# Editing a nanobody against a bacterial glutaredoxin

The binder covered a mostly helical surface of a bacterial glutaredoxin, where aromatic and aliphatic side chains lay among polar and charged ones. It was a 118-residue nanobody, numbered here sequentially along the chain and not by an antibody scheme.

Target sequence: MASVIIYTTNSCPYCKAAKNLLHSKGIPYQEINVEEDQTKRKWLTQVTGQRTVPQIFINDKSIGGFQELSELDQEGKLDGMLV

Starting binder sequence: EVQLVESGGGLVQPGGSLRLSCTASGMISRILAMGWYRQAPGNQRELAATIFYFGIEFYADSVKGRFTISRDKNTVYLQMNSLKPEDTAVYYCHLEERPSRGSNAGYWGQGTQVTVSS

A model of the two together, with the target as the first chain:
Amino acid sequence: MASVIIYTTNSCPYCKAAKNLLHSKGIPYQEINVEEDQTKRKWLTQVTGQRTVPQIFINDKSIGGFQELSELDQEGKLDGMLV
Amino acid sequence: EVQLVESGGGLVQPGGSLRLSCTASGMISRILAMGWYRQAPGNQRELAATIFYFGIEFYADSVKGRFTISRDKNTVYLQMNSLKPEDTAVYYCHLEERPSRGSNAGYWGQGTQVTVSS
């Protein structure tokens, strides 16, 4: 089964949008809040090349943030994910 | 190029209401989100509300319950009820378009002044 992990912070509009998009598609995900985890934030920047949240991983592979997730959604690729 | 035109600002007494609108025009491929930011003199621009392409809304804590965002195609609205003096600011329409990996910039309107004063 595919796995989805989303890294978030508090009061994050795009994090809310990403979680709601995944939920509306019935895609289970693990949320890791990094608001007060400077070490994890640095690690995310190193592995993704980005300093922003959300950061989304599918099957341990970085896909980027909400913009990239929305691209998958608009291309119909989320509907078949994790089946 | 995308252009954003705001309207509906003005002067209102505390407890009053205003409705802002913003229409986007130009070459718009796909809207990711539209929203309203506000900036009081001497402060940083802050998010007030945003609405995403699939209908999810986000509100700053300071306006939650008083402001309502909605969108009809390329026009976004902000209904502002129970206005307080601290809501006084220039309100800017913002549009984020796909794709923008490596870019955090969207398009901004010129701003419309909202003044809440007794």

At the start, the binder's CDR2 loop lay across target P13, Y14, A17, L21 and F66, while CDR1 and CDR3 reached polar neighbours such as Q67, E71 and Q74. All structures and changes in binding reported here were predicted, not measured. Each design was built from, and compared with, the best one so far, called the parent sequence.

## 1. Y53R and F58L

Y53R with F58L was predicted to be strongly detrimental to binding. In CDR2, Y53 had rested against target F66, S70 and Q74 and hydrogen-bonded to D73, while F58 covered target S11 and P13. The variant could not be placed reliably on the target. Losing either flat ring may have been responsible.

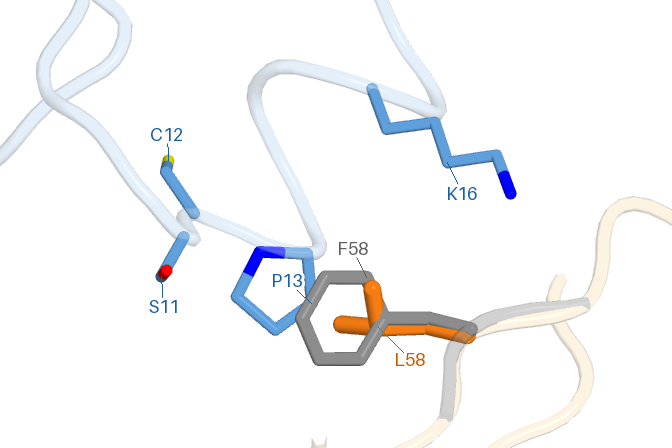
F58L, laid onto the parent's pose near target S11, P13 and K16, with the old side chain gray, the new one orange and target residues blue. Throughout, dashed lines are the polar contacts of just the one model drawn; the text goes by what most predictions agree on, which may be fewer bonds.

## 2. R30H and F52Y

With R30H and F52Y introduced, predicted affinity fell sharply, and no dependable complex emerged. R30 in CDR1 had hydrogen-bonded to target Q74, and F52 in CDR2 had sat among target P13, Y14, A17 and F66. Histidine has less reach than arginine, and tyrosine's hydroxyl may have suited that nonpolar patch poorly.

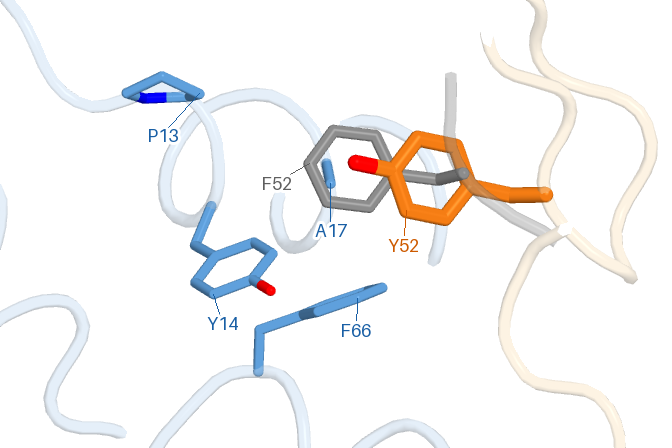
F52Y beside target P13, Y14, A17 and F66.

## 3. F52I and F54L

The F52I, F54L variant was modelled as a far weaker binder, with an uncertain placement. The two CDR2 rings had shared target A17 and F66, and F54 also reached L21. Both replacements were hydrophobic, suggesting that size or shape mattered too.

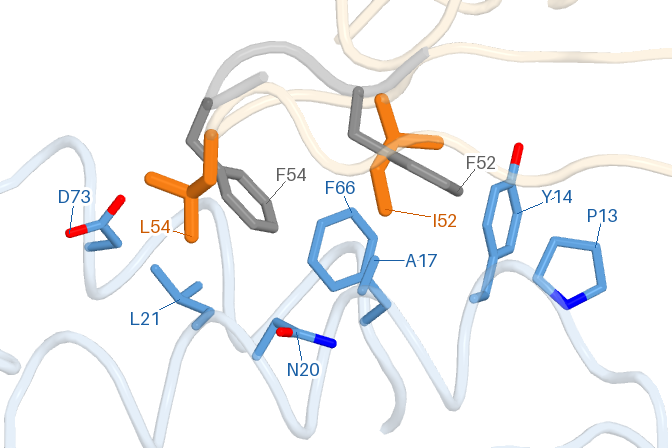
F52I and F54L, laid onto the parent's pose near target Y14, A17, L21 and F66.

## 4. Y53K and F54A

Y53K and F54A sent predicted binding steeply down, leaving no trustworthy binding mode. Lysine might have paired with target D73 but lacked tyrosine's broad face. Alanine was probably too small to cover target A17, L21 and F66.

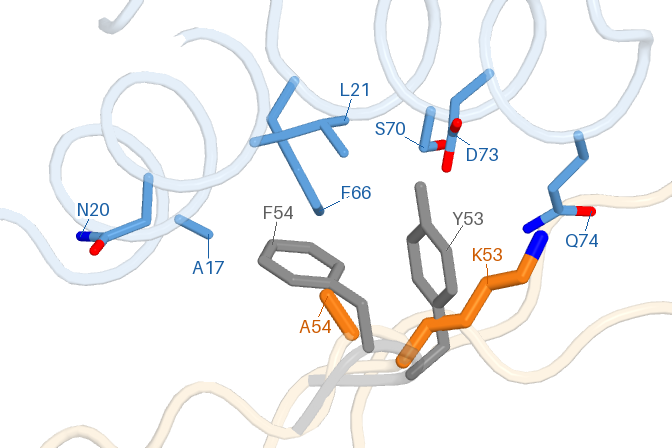
Y53K and F54A, laid onto the parent's pose near target L21, F66, D73 and Q74.

## 5. A33P and R101Y

A33P with R101Y was likely very harmful to binding, and the complex could not be modelled with confidence. A33 in CDR1 had made no lasting target contact, but proline could have distorted the backbone. R101 in CDR3 had lain against target E68, an acidic neighbour for which tyrosine offered no opposite charge.

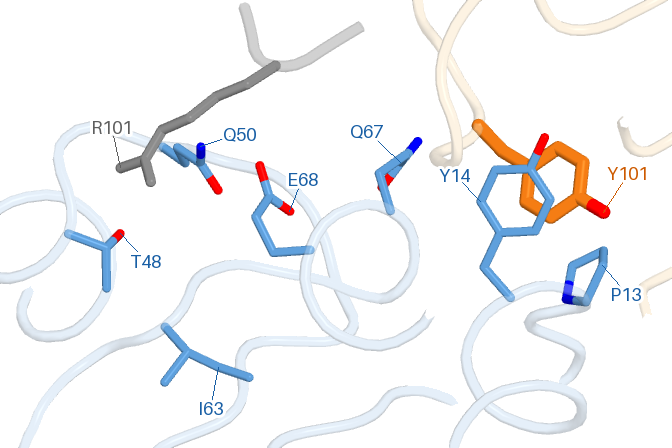
R101Y, laid onto the parent's pose near target Q67 and E68.

## 6. L32I and F58Y

With L32I and F58Y, computed affinity held steady. Position 32 in CDR1 kept target F66 but lost Q67, and position 58 kept target P13 but lost S11. These conservative edits apparently preserved the hydrophobic contacts that mattered. The starting sequence remained the parent.

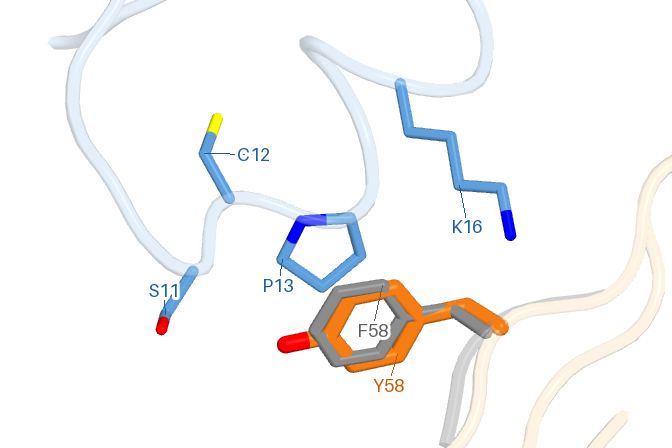
F58Y beside target S11, P13 and K16.

## 7. F54P and I56L

The F54P, I56L variant was predicted to bind much more weakly and had no well-defined position on the target. Proline removed the ring over target L21 and F66 and may have bent CDR2. That could have masked any effect of leucine, which replaced a side chain lying along target K16 and N20.

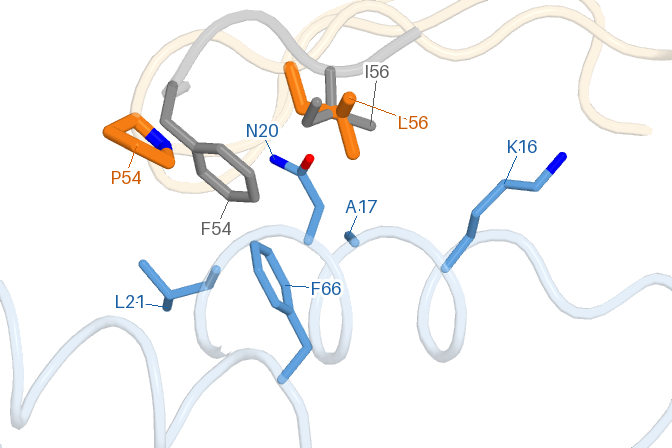
F54P and I56L beside target K16, N20, L21 and F66.

## 8. F54Y and F58M

F54Y and F58M brought predicted binding far down, with no reliable complex to inspect. Tyrosine added a hydroxyl near target A17 and L21, while methionine replaced the rigid ring on target P13 with a flexible chain. This design could not separate the two effects.

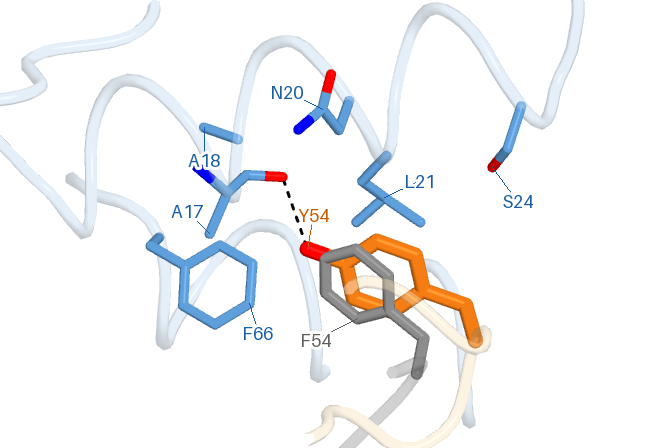
F54Y beside target A17, L21 and F66.

## 9. E96D and R98L

E96D with R98L, both in CDR3, was predicted to benefit binding. The shorter D96 kept the hydrogen bond to target Y14, though not the one to Q67. R98 had touched only target E71, whereas L98 nestled against Q67, S70 and E71. Polar side chains have nonpolar carbon segments, which leucine may have covered well. Both edits entered the parent sequence.

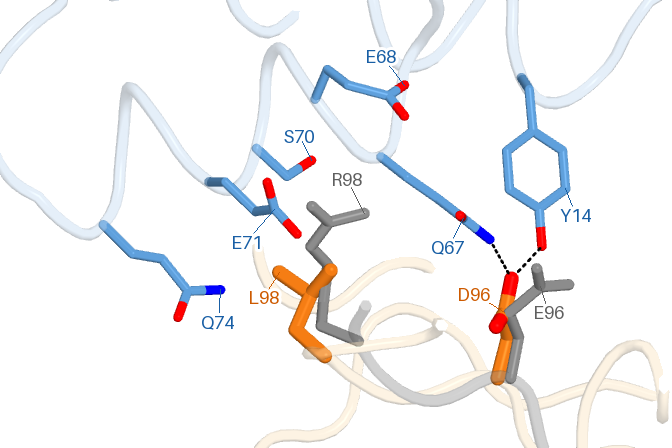
E96D and R98L beside target Y14, Q67, S70 and E71.

## 10. Y53N and L98N

With Y53N and L98N, predicted affinity dropped steeply and the binder's placement became unreliable. Y53 had touched target S70 and hydrogen-bonded to D73, and L98 had spanned target Q67, S70 and E71. The small, polar asparagines probably covered too little of this helix.

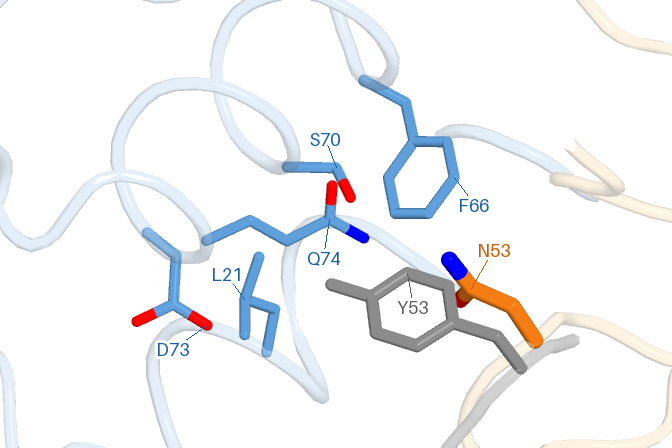
Y53N beside target F66, S70, D73 and Q74.

## 11. D96S and L98H

The D96S, L98H variant was the weaker binder in the model. S96 only grazed target Y14, where aspartate had made a hydrogen bond. H98 kept target E71 but lost Q67 and S70. Either loss could have loosened the hold of CDR3.

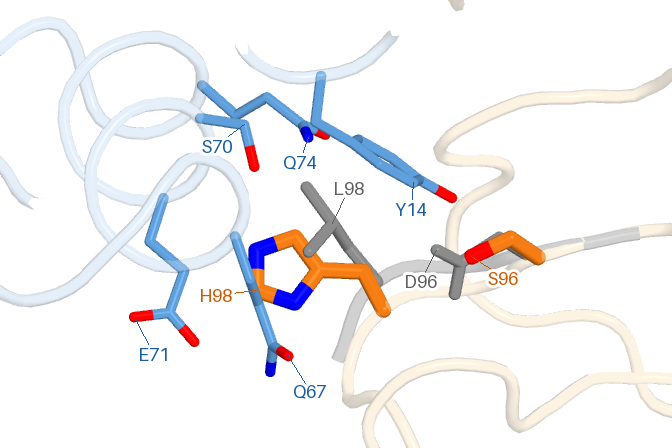
D96S and L98H beside target Y14, Q67, S70 and E71.

## 12. F54Y and L98P

F54Y and L98P left predicted binding flat. Y54 kept target A17, L21 and F66, lost N20 and hydrogen-bonded to the A17 backbone, while P98 retained only target Q67. Elsewhere, binder R30 gained a salt bridge to target E71 and binder Y53 met target F66, so gains may have offset losses. Tyrosine could thus fit at 54, casting suspicion on F58M or the combination in design 8. Neither edit was kept.

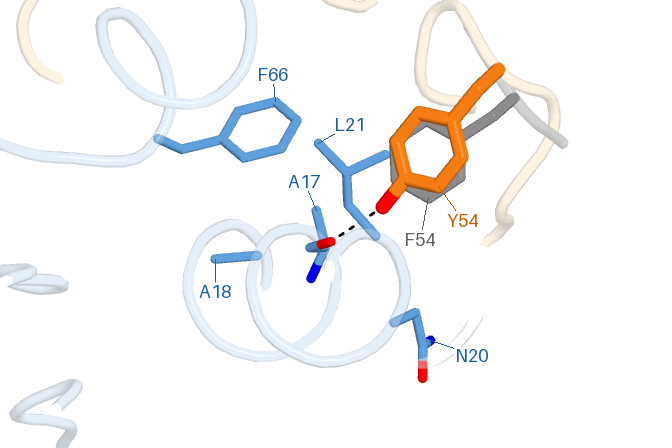
F54Y beside target A17, N20, L21 and F66.

## 13. L32A and S100Y

L32A with S100Y was likely detrimental to binding. Leucine had covered target F66 and Q67, but alanine scarcely reached F66. In CDR3, Y100 turned a faint contact with target Q67 into a firm one and added a backbone hydrogen bond with E71. Those gains may not have repaid the lost hydrophobic cover.

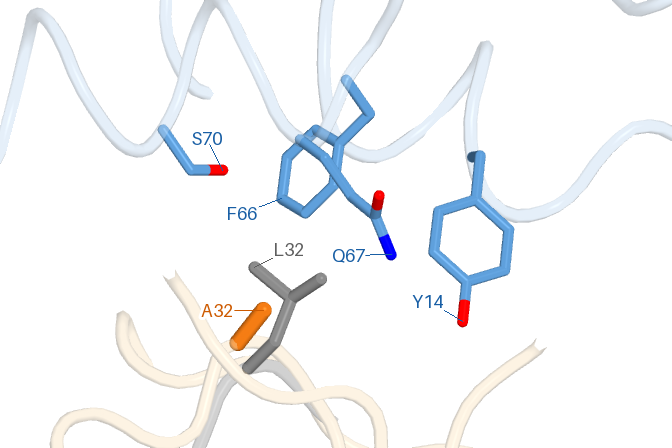
L32A beside target F66 and Q67.

## 14. I56F and F58Y

With I56F and F58Y, predicted affinity rose. I56 had touched only target N20 in this parent, whereas F56 spread over K16, A17 and N20. Y58 kept target P13 and exchanged S11 for K16. Broader aromatic cover of this helix plausibly outweighed two losses: binder F52's contact with target P13, and binder E57's backbone hydrogen bond with target K16. Both edits were carried forward.

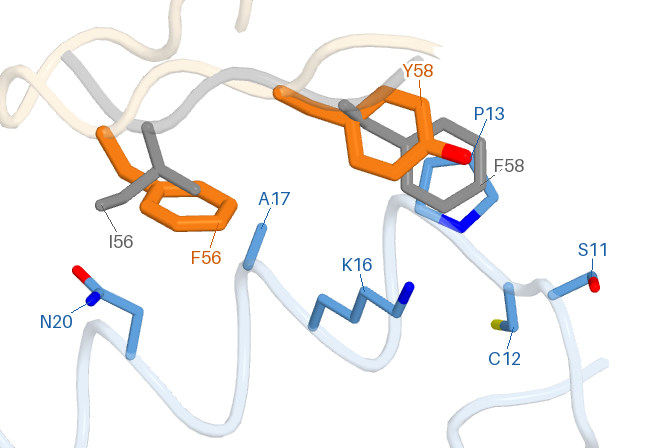
I56F and F58Y beside target P13, K16, A17 and N20.

## 15. Y58E and S100H

The Y58E, S100H variant was computed to be a much weaker binder. E58 formed a salt bridge with target K16 but gave up P13, while H100 settled against target Q67. An exposed charge pair was probably a poor substitute for a ring lying on proline, although histidine may also have contributed.

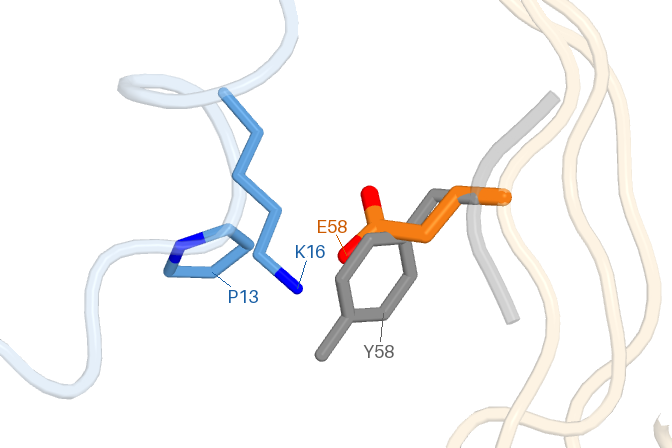
Y58E beside target P13 and K16.

## 16. F54I and L98K

F54I and L98K lowered predicted binding. I54 kept target N20 and L21 but lost A17 and F66. K98 made a salt bridge with target E71 but left Q67 and S70. Binder F52 and Y53 picked up target P13 and F66, respectively, which apparently did not make up for the reduced coverage.

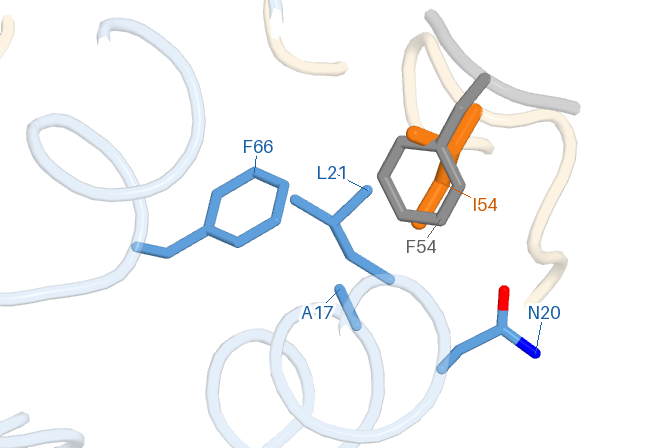
F54I beside target A17, N20, L21 and F66.

## 17. L32I and S100G

L32I with S100G was expected to be beneficial for binding. I32 touched target F66 and Q67 just as leucine had, and G100 lost serine's faint contact with Q67, so the edited positions explained little. Elsewhere, binder R30 gained a salt bridge to target E75 and binder D96 drew closer against target Y14, perhaps because the loops resettled. Both edits joined the parent sequence.

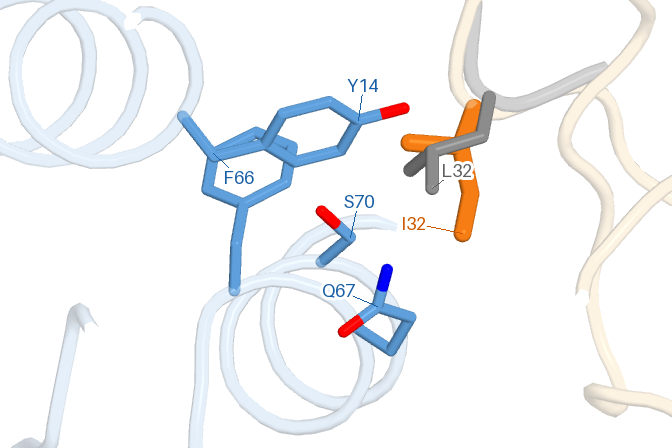
L32I beside target Y14, F66 and Q67.

## 18. F54N and D96E

With F54N and D96E, modelled affinity fell. N54 hydrogen-bonded to target N20 but abandoned A17, L21 and F66, although binder Y53 gained contact with F66. E96 kept aspartate's hydrogen bonds to target Y14 and Q67 and lay closer against Q67. The lost ring was therefore the likelier cause.

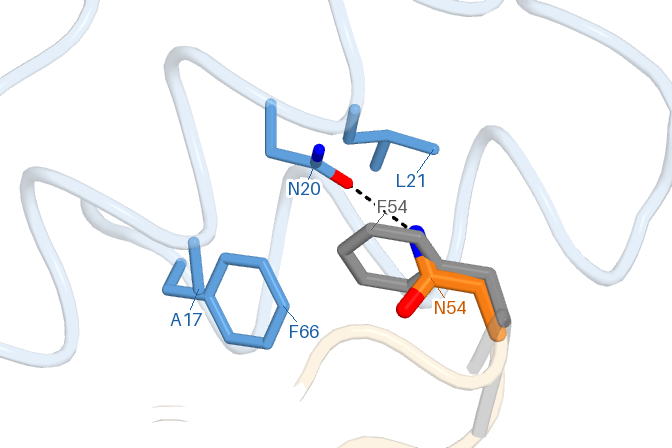
F54N beside target A17, N20, L21 and F66.

## 19. I32W and F52Y

The I32W, F52Y variant was predicted to be far weaker, and no credible complex was found. Tryptophan may have crowded target F66 and Q67, where isoleucine had fitted. F52Y, facing target Y14, A17 and F66, had also featured in the large drop of design 2, but was never tested alone.

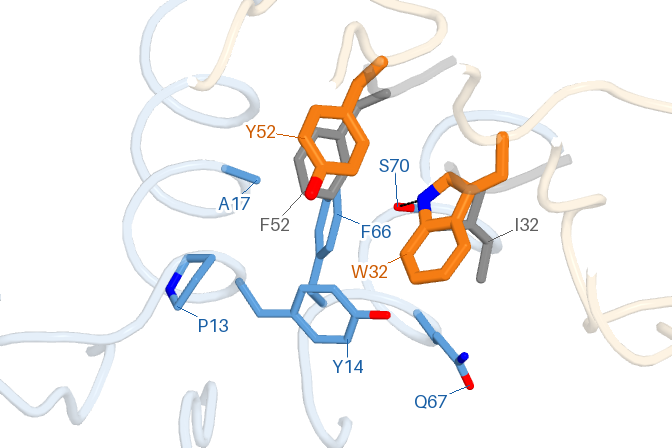
I32W and F52Y beside target Y14, A17, F66 and Q67.

## What this target wants from a binder

Design 17 was the best overall, carrying L32I, I56F, F58Y, E96D, R98L and S100G. It had a confidently modelled interface and was predicted to bind far better than the start.

Final binder sequence: EVQLVESGGGLVQPGGSLRLSCTASGMISRIIAMGWYRQAPGNQRELAATIFYFGFEYYADSVKGRFTISRDKNTVYLQMNSLKPEDTAVYYCHLDELPGRGSNAGYWGQGTQVTVSS

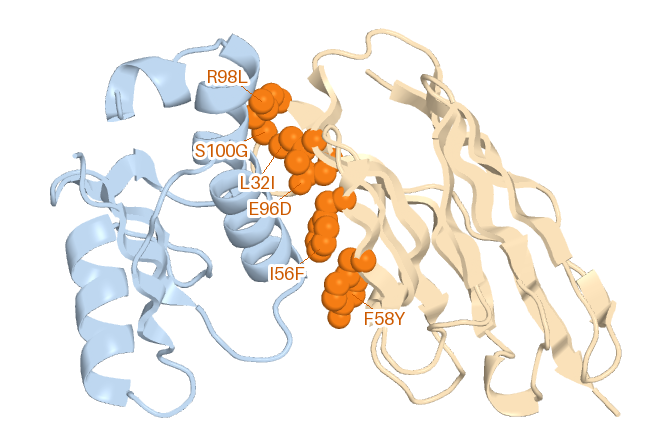
The final complex, with the target pale blue, the binder pale orange and the side chains that differ from the start as orange spheres.

Because edits came in pairs, preferences at single positions are inferences. Above all, the predictions favored an aromatic CDR2: F52 against target Y14, A17 and F66; Y53 hydrogen-bonded to target D73; phenylalanine or possibly tyrosine at 54 over target A17, L21 and F66; F56 along target K16 to N20; and phenylalanine or tyrosine at 58 on target P13.

Around that core, they favored leucine or isoleucine at 32 against target F66, an acid at 96 hydrogen-bonded to target Y14, and leucine at 98 across target Q67 and E71. Binder R30 supplied a salt bridge to target E75, while position 100 needed no side chain.

The predictions disfavored designs that replaced the rings at 52, 53, 54 or 58 with nonaromatic residues, put tyrosine at 52, or made position 32 very small or very large. New salt bridges and hydrogen bonds did not rescue designs that gave up hydrophobic coverage.